# Side-chain replacements in a nanobody against a peptidyl-prolyl isomerase

The target is a peptidyl-prolyl cis-trans isomerase from Euryarchaeota.

Target sequence: MIKKGDKVKVHYIGRLVNGEIFDTSMEDVAKEEGIYNPERVYEPIEFVVGEGALIEGFEEAVIGMDIGEEKTVTIPPEKAYGERNEMLVQKVPLSAFEGADFEPEEGMMILAEGIPARITEVTDEYVTLDFNHELAGEDLVFTIIVVGKEDNE

Starting nanobody, numbered sequentially along the chain: QVQLVESGGGLVQAGGSLRLSCAASGYTFSIYAIGWFRQAPGKEREGVAAMFIRGGLTLYADSVKGRFTISRDKGKNTVYLQMDSLKPEDTATYYCAARLRASGVERYYQWGQGTQVTVSS

Computed backbone of the complex, before any changes:
């Protein structure tokens, strides 16, 4: 039974509430779901429970699990990637893009002063930039599989 | 691990000023952005000001633009919120928060404990 202070290895599958996958540690799942990245190393993640290395809801979910156990939990935004922060949504004059090598389009990811932002709206006067994490405000459904555990010393 | 400690809250008359401090310690290399949030009784927590560490980009909520200034102490891991022309509606608990460099399921935010700001009319 996993407790705070244990070093654990887990696999996970992360989905939005609508079932759409956004992340996994499992190569076969990434390939089957069409999100495979050949530059990524797919392996169990390893962490010490309760040290705050991972999102809060994920660390809480593994407490009390056994080796080989699979668990599915829904994690609210405040225990995951946070609520949306509307201050991070900024309108910029369309004229700011006049020298750009591209036409601004909704859904496009850009670097605004070196900081990643997503364009969420383009009008004839302004472009709306969103600096929030892409999953901010989302309830997340995680399936977690305990692969291994190292008992405390 | 990153730890954040706020200070500088208090009681002030409308039109007055306060400066809040947020001292960051621990593995501060991981901080991607740092900022201030506030929450008044019965309301949802809202962002007030943020600074992205790389490049120094600063952002403000519309309600505080021109009155509040976020800044950073040279050579220290301390961020300030200068609050001028304070209004009773600025009364809230103010929280410092750091957005961490993170991937996958790594911890994305670290929060301070909060400091109370009360603006009397």
């Amino acid at each position: 039974m996993i407790k705070k202070g244990d070093k654990v290895k887990v696999h996970y599958i992360g989905r939005l509430v609508n079932g759409e996958i956004f992340d996994t540690s499992m190569e076969d799942v990434a390939k089957e779901e069409g999100i495979y990245n050949p530059e990524r190393v797919y392996e169990p993640i390893e962490f010490v429970v309760g040290e705050g290395a991972l999102i809060e809801g994920f660390e809480e979910a593994v407490i009390g699990m056994d080796i080989g156990e699979e668990k599915t939990v829904t994690i609210p935004p405040e225990k995951a990637y946070g609520e949306r922060n509307e201050m991070l949504v900024q309108k910029v004059p369309l004229s700011a893009f006049e020298g750009a090598d591209f036409e601004p389009e909704e859904g496009m990811m850009i670097l605004a002063e070196g900081i990643p932002a997503r364009i969420t709206e383009v009008t004839d006067e302004y472009v709306t930039l969103d600096f929030n994490h892409e999953l901010a405000g989302e309830d997340l459904v995680f399936t977690i599989i305990v692969v291994g555990k190292e008992d405390n010393e | 691990q990153v730890q954040l400690v706020e200070s500088g809250g208090g009681l002030v008359q409308a039109g007055g000023s306060l400066r809040l401090s947020c001292a960051a310690s621990g593995y501060t290399f991981s901080i991607y952005a740092i900022g201030w949030f506030r929450q008044a009784p019965g309301k949802e927590r809202e962002g007030v000001a943020a600074m992205f560490i790389r490049g120094g980009l600063t952002l403000y909520a519309d309600s505080v633009k021109g009155r509040f200034t976020i800044s950073r102490d040279k050579g220290k891991n301390t961020v300030y919120l200068q609050m001028d022309s304070l209004k009773p509606e600025d009364t809230a608990t103010y929280y410092c928060a750091a957005r961490l460099r993170a991937s996958g399921v790594e911890r994305y935010y670290q929060w301070g404990q909060g400091t109370q700001v009360t603006v009397s009319s």

All structures here are modelled, and all effects on binding are predicted from those models rather than measured.

## Arg99→Gly

Binder Arg99, in CDR3, forms a hydrogen bond to the backbone of target Phe131. Replacing it with glycine is strongly disfavored by the calculation, and the starting sequence remains the working design. The variant has no reliable binding pose. Beyond losing the hydrogen bond, glycine removes the entire side chain and frees the backbone, which may unsettle the base of the loop.

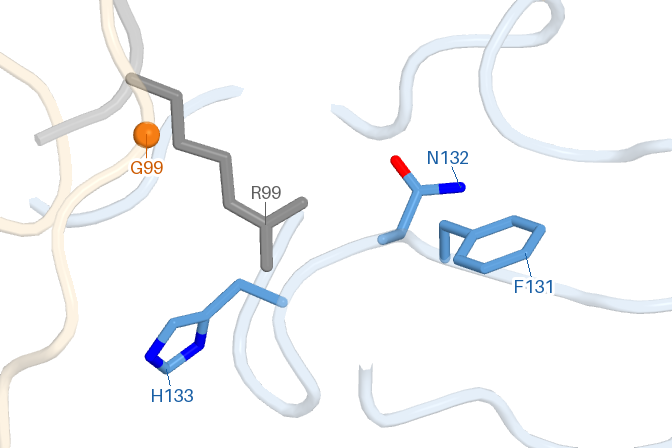
Arg99→Gly near target Phe131, Asn132 and His133, with the old side chain gray, the new one orange and target residues blue. Each close-up shows one of several predicted models, with close polar atoms joined by dashes; only those that persist from model to model count as bonds in the text.

## Gly55→Arg, Ser103→Arg and Arg107→Lys

Binder Gly55 (CDR2) and Ser103 (CDR3) have no lasting contact with the target. Arg107 (CDR3) lies against target Gly52 and Leu54 and hydrogen-bonds to the backbones of Ala53 and Leu54. With the three replacements, predicted affinity rises, and this variant becomes the working design.

Arg55 now reaches target Ile115, while Arg103 finds no steady partner. Lys107 retains the main-chain bond to Ala53 and the contact with Leu54, so arginine's additional interactions seem dispensable. The new nonpolar contact with Ile115 may help, but the three effects cannot be separated.

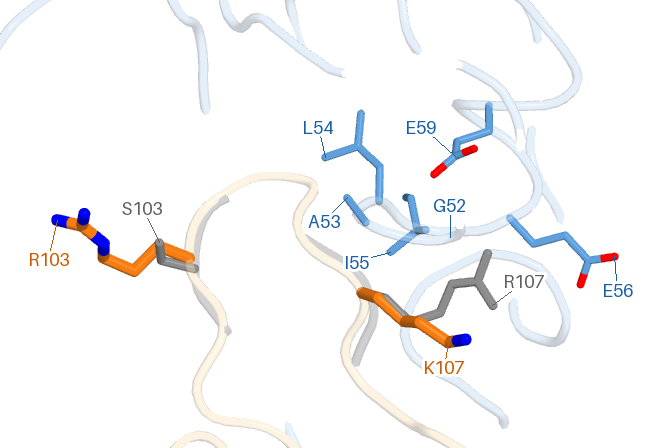
Arg107→Lys and Ser103→Arg, shown with target Gly52 to Glu56 and Glu59.

## Arg54→Glu and Arg99→Met

Binder Arg54, in CDR2, makes no consistent target contact, and Arg99 still bonds to the backbone of target Phe131. The pair of replacements is predicted to be helpful and is carried forward.

Glu54 also stays clear of the target, and Met99 only grazes target Leu88. Binder Phe37 gains contact with target Met87 as binder Ala61 loses it, and binder Tyr109 meets target Tyr81. Neither replacement can be credited alone. The arginine's hydrogen bond is evidently not essential, which suggests that glycine failed at position 99 through lost bulk or added flexibility.

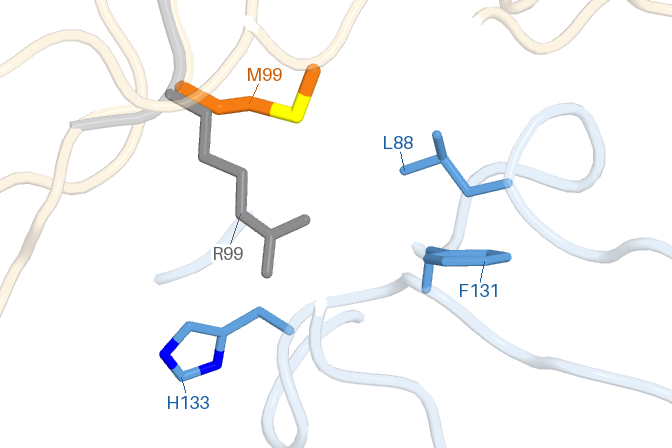
Arg99→Met beside target Leu88, Phe131 and His133.

## Phe52→Glu and Tyr108→Phe

Binder Phe52, in CDR2, rests on target Ile115 and Phe131, while Tyr108, in CDR3, contacts target Tyr81 and His133. Predicted affinity falls sharply when both are replaced, and the working design is unchanged.

The model cannot place this variant with confidence. Putting a carboxylate against a hydrophobic patch is the more drastic change and the likelier cause, although the loss of the tyrosine hydroxyl may also matter.

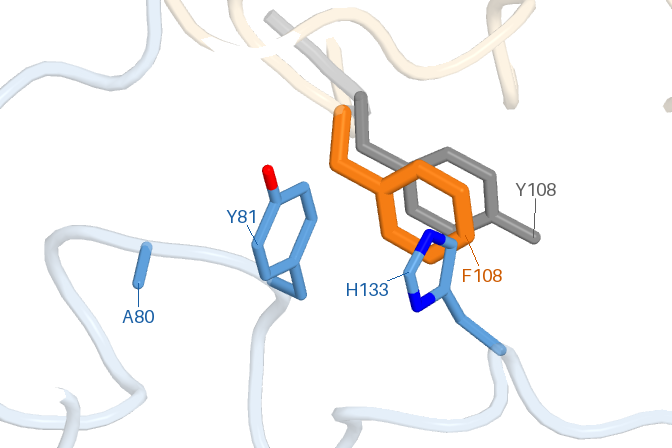
Tyr108→Phe near target Ala80, Tyr81 and His133, with the variant laid onto the earlier design's pose.

## Val105→Pro

Binder Val105, in CDR3, occupies a hydrophobic pocket formed by target Tyr12, Leu54, Phe58 and Phe142, and shares a main-chain hydrogen bond with target Ile55. Proline is favored by the calculation and enters the working design.

Pro105 gives up Leu54 but keeps the aromatic contacts and the hydrogen bond. Nearby, binder Ala102 now meets target Tyr81, and binder Arg103 reaches target Asp23, although it also approaches the like-charged Arg40. The proline ring probably holds the loop in a shape that fits this surface, a plausible preference for an enzyme that acts on prolyl bonds.

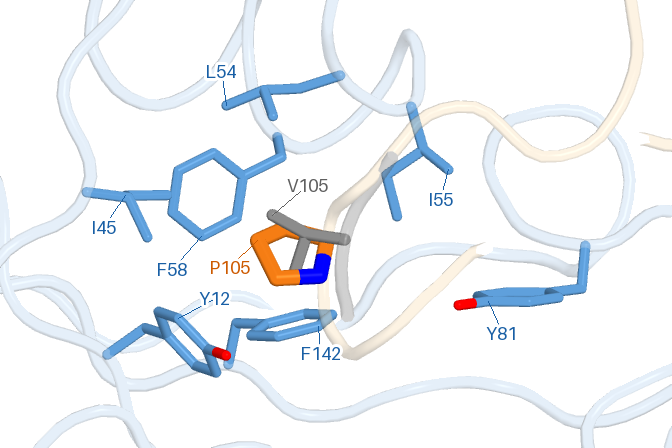
Val105→Pro among target Tyr12, Ile45, Leu54, Ile55, Phe58, Tyr81 and Phe142.

## Ala102→Ser

Binder Ala102, in CDR3, touches target Tyr81. With serine in its place, predicted affinity decreases, so alanine is retained.

Ser102 has no stable contact. Binder Arg103 leaves target Asp23 and Arg40, and binder Arg55 leaves Ile115, while Pro105 picks up target Ile45 and Leu54. A methyl group probably suits the Tyr81 ring better than a side chain whose hydroxyl needs a polar partner.

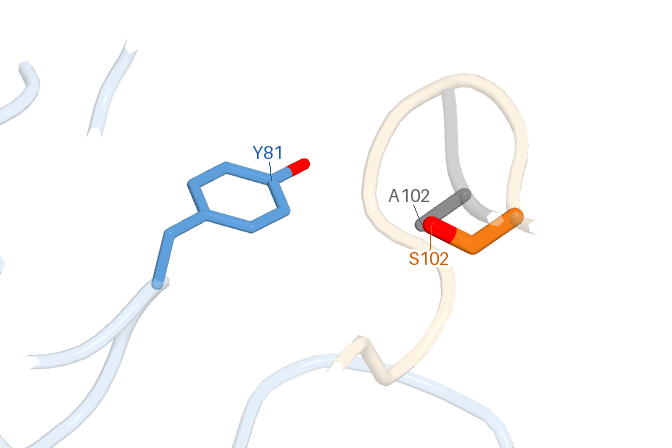
Ala102→Ser next to target Tyr81.

## Arg103→Lys and Pro105→Leu

Binder Arg103 lies against target Asp23 and Arg40, and Pro105 sits among target Tyr12, Phe58 and Phe142. The combination is predicted to be harmful and is not adopted.

Leu105 preserves the aromatic contacts and the bond to target Ile55, but Lys103 engages nothing steadily. Binder Ala102 loses target Tyr81, and binder Gly104 loses a backbone hydrogen bond to target Asp23. Filling the pocket thus appears insufficient, and either replacement could have loosened the preceding stretch of loop.

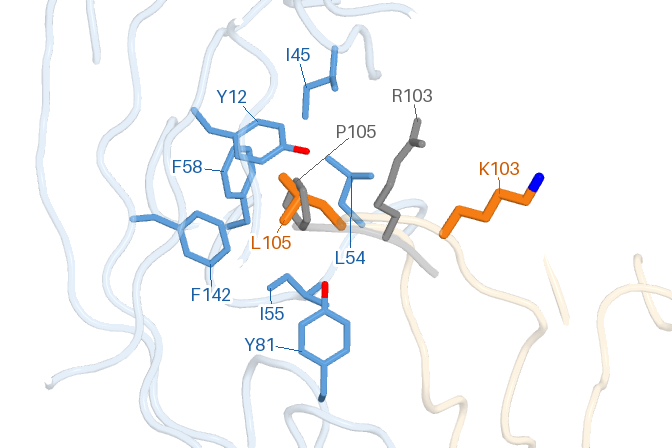
Pro105→Leu and Arg103→Lys, shown with the target pocket around Tyr12, Phe58 and Phe142.

## Pro105→Val and Tyr109→Leu

This variant returns the binder's pocket residue to valine and replaces Tyr109, in CDR3, which contacts target Tyr81 and Gly82 and hydrogen-bonds to Asn85. The calculation disfavors it, leaving the working design as it stands.

Val105 regains target Leu54, but the contacts that arrived with proline, at binder Ala102 and Arg103, disappear. Leu109 merely brushes Tyr81 and Gly82 and cannot supply the hydrogen bond. Since valine has already fared worse than proline, the cost of leucine itself is uncertain.

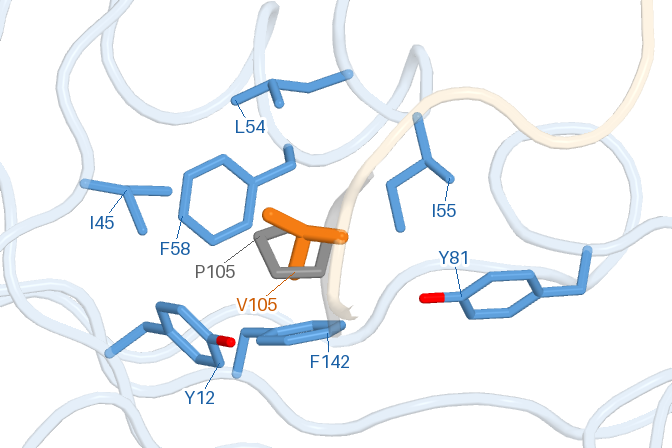
Pro105→Val within the target pocket that includes Tyr12, Leu54, Phe58 and Phe142.

## Leu59→Ile and Tyr109→Glu

Binder Leu59, in CDR2, touches target Leu88, Gln90 and Phe131, while Tyr109 spans target Tyr81, Gly82 and Asn85. Together the replacements cause a large decrease in predicted affinity, and both are discarded.

Ile59 contacts Met87 and Gln90 but misses Leu88 and Phe131, and Glu109 has no lasting partner. Binder Ala50, Phe52 and Arg55 lose target Met87, Leu88 and Ile115, respectively. Isoleucine branches closer to the backbone than leucine and may fit this patch poorly, though the missing tyrosine could be equally important.

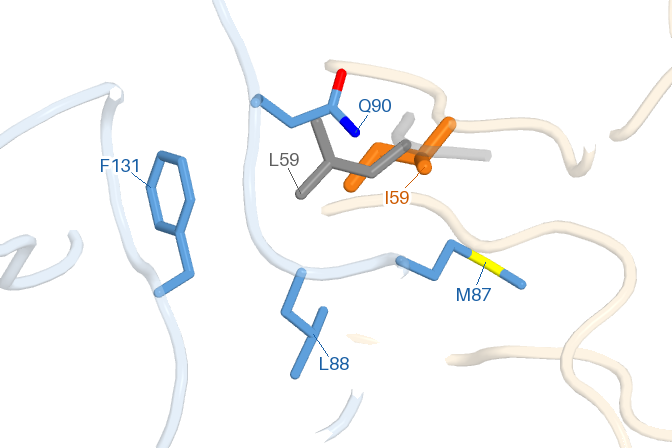
Leu59→Ile facing target Met87, Leu88, Gln90 and Phe131.

## Tyr108→Gln

Binder Tyr108 lies against target Tyr81 and His133. Glutamine here is predicted to be very harmful, so tyrosine stays.

Gln108 still touches Tyr81 and even forms a hydrogen bond to His133. However, binder Phe37, Ala102 and Arg103 lose target Met87, Tyr81 and Asp23, respectively. This lone replacement suggests that a broad aromatic ring supports the surrounding interface in a way that a flexible amide cannot.

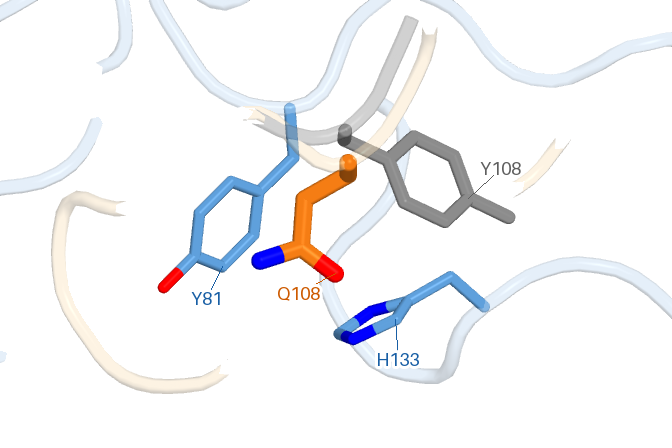
Tyr108→Gln beside target Tyr81 and His133.

## Pro105→Ile, Tyr108→Trp and Tyr109→Asn

In the working design, Pro105 fills the target's aromatic pocket, and Tyr108 and Tyr109 both contact target Tyr81. When all three are replaced, predicted affinity falls steeply, and the variant is set aside.

The binder adopts a different pose. Ile105 touches target Leu54 and Ile55 instead of the aromatic residues, Trp108 moves to target Met87, and Asn109 makes no steady contact. The loop seems to have lost its anchoring, but no single replacement can be blamed.

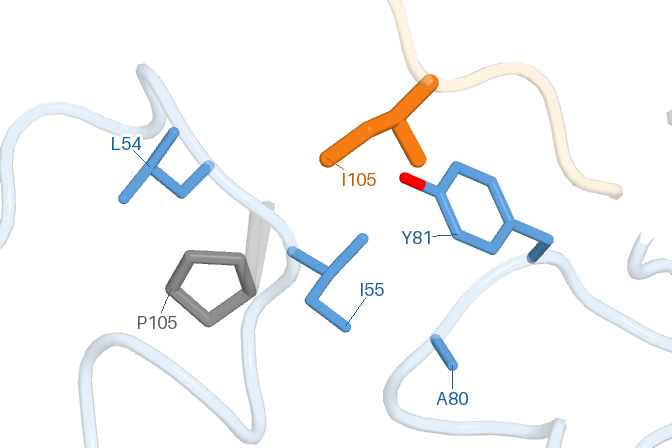
Pro105→Ile near target Leu54, Ile55, Ala80 and Tyr81, with the earlier binder laid onto the new pose.

## Leu59→Val and Arg103→Lys

Binder Leu59 reaches target Leu88, Gln90 and Phe131, and Arg103 meets target Asp23 and Arg40. This pairing is disfavored by the calculation and is not kept.

Val59 retains only Gln90, consistent with a need for leucine's reach and shape. Lys103 again disengages, and the contacts of binder Ala102 with target Tyr81 and binder Gly104 with target Asp23 again vanish. Both sites weaken, so either may contribute.

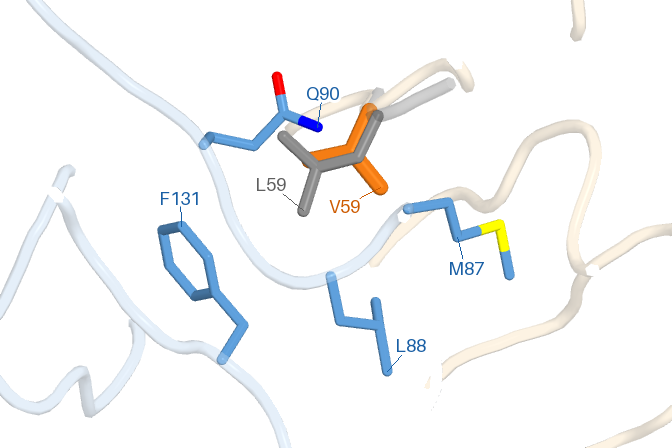
Leu59→Val opposite target Met87, Leu88, Gln90 and Phe131.

## Glu106→Val, Lys107→Tyr and Tyr108→Thr

Binder Glu106, in CDR3, lightly touches target Ala53, Leu54, Ile55 and Tyr81. Lys107 bonds to the backbone of target Ala53 and contacts Leu54, and Tyr108 meets target Tyr81 and His133. Predicted affinity decreases greatly, and none of the replacements is retained.

No dependable pose emerges. Loss of the ring at position 108 may be enough, given the glutamine result, so little can be concluded about positions 106 and 107.

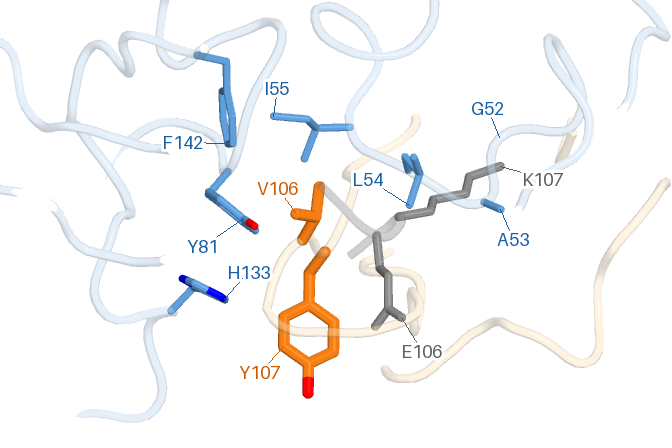
Glu106→Val and Lys107→Tyr, shown with target Gly52 to Ile55, Tyr81, His133 and Phe142.

## Ala50→Arg and Tyr109→Trp

Binder Ala50, in CDR2, sits against target Met87, and Tyr109 contacts target Tyr81, Gly82 and Asn85. The calculation strongly disfavors enlarging both, and the working design stands.

The variant's placement is too uncertain to assign contacts. Arginine may crowd Met87 with a long, charged chain, and tryptophan may not fit where tyrosine does, but these explanations remain unseparated.

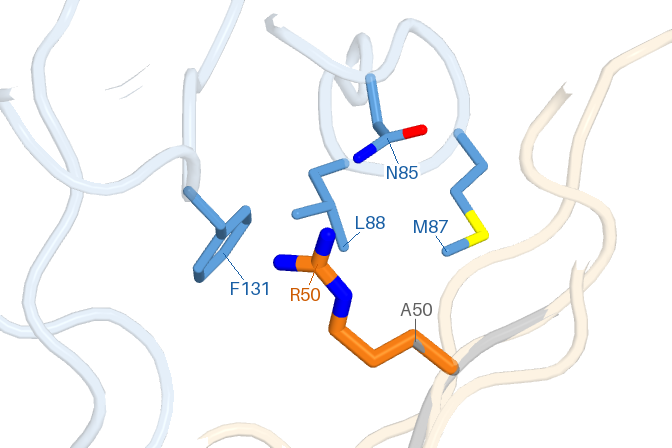
Ala50→Arg near target Asn85, Met87, Leu88 and Phe131, with the variant laid onto the earlier design's pose.

## Arg103→Asp

Binder Arg103 contacts target Asp23 and lies close to the positive charge of target Arg40. On reversing its charge, predicted affinity falls, so arginine remains.

Asp103 does not pair with Arg40 or steadily touch any other target residue. As with lysine, binder Ala102 and Gly104 lose their interactions with target Tyr81 and Asp23. Because lysine keeps the positive charge yet also disengages, arginine's length and flat guanidinium group probably matter more than charge alone.

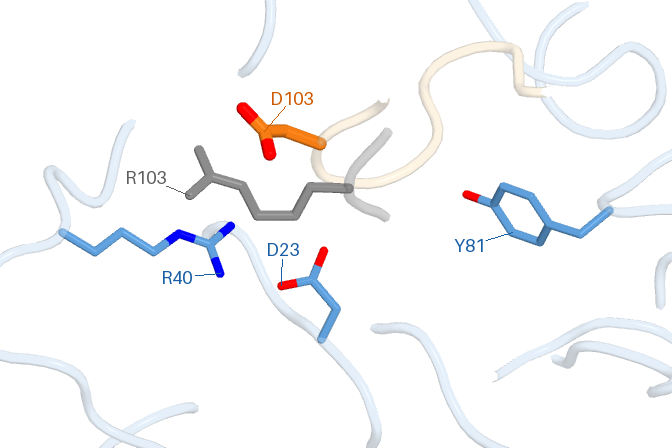
Arg103→Asp near target Asp23, Arg40 and Tyr81.

## The final design and what the target favors

The best design is the one obtained with Val105→Pro, which also carries Arg54→Glu, Gly55→Arg, Arg99→Met, Ser103→Arg and Arg107→Lys. Its predicted affinity is far higher than that of the starting nanobody, and its interface is modelled with confidence.

Final sequence: QVQLVESGGGLVQAGGSLRLSCAASGYTFSIYAIGWFRQAPGKEREGVAAMFIERGLTLYADSVKGRFTISRDKGKNTVYLQMDSLKPEDTATYYCAAMLRARGPEKYYQWGQGTQVTVSS

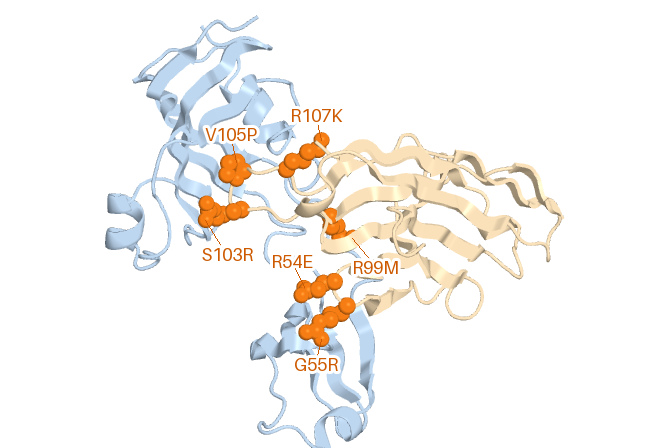
The whole final complex, with the target pale blue, the binder pale orange and side chains that differ from the start as orange spheres.

The predictions favor a well-shaped CDR3 with proline at position 105, in the target's Tyr12, Phe58 and Phe142 pocket, and main-chain hydrogen bonds from binder Gly104, Pro105 and Lys107. They also favor a small nonpolar residue at 102 against target Tyr81, arginine at 103 beside target Asp23, and tyrosine at 108 against target Tyr81 and His133. Tyrosine appears preferable at 109 too, although it is only ever replaced alongside other residues.

In CDR2, the models support hydrophobic coverage of target Met87, Leu88, Ile115 and Phe131 by binder Ala50, Phe52, Leu57 and Leu59, with Arg55 also reaching Ile115. The evidence here comes from combined replacements, and Leu57 is untested. It argues for avoiding charge at 50 and 52 and β-branched residues at 59. Single replacements argue more directly against glycine at 99, serine at 102, aspartate at 103 and glutamine at 108.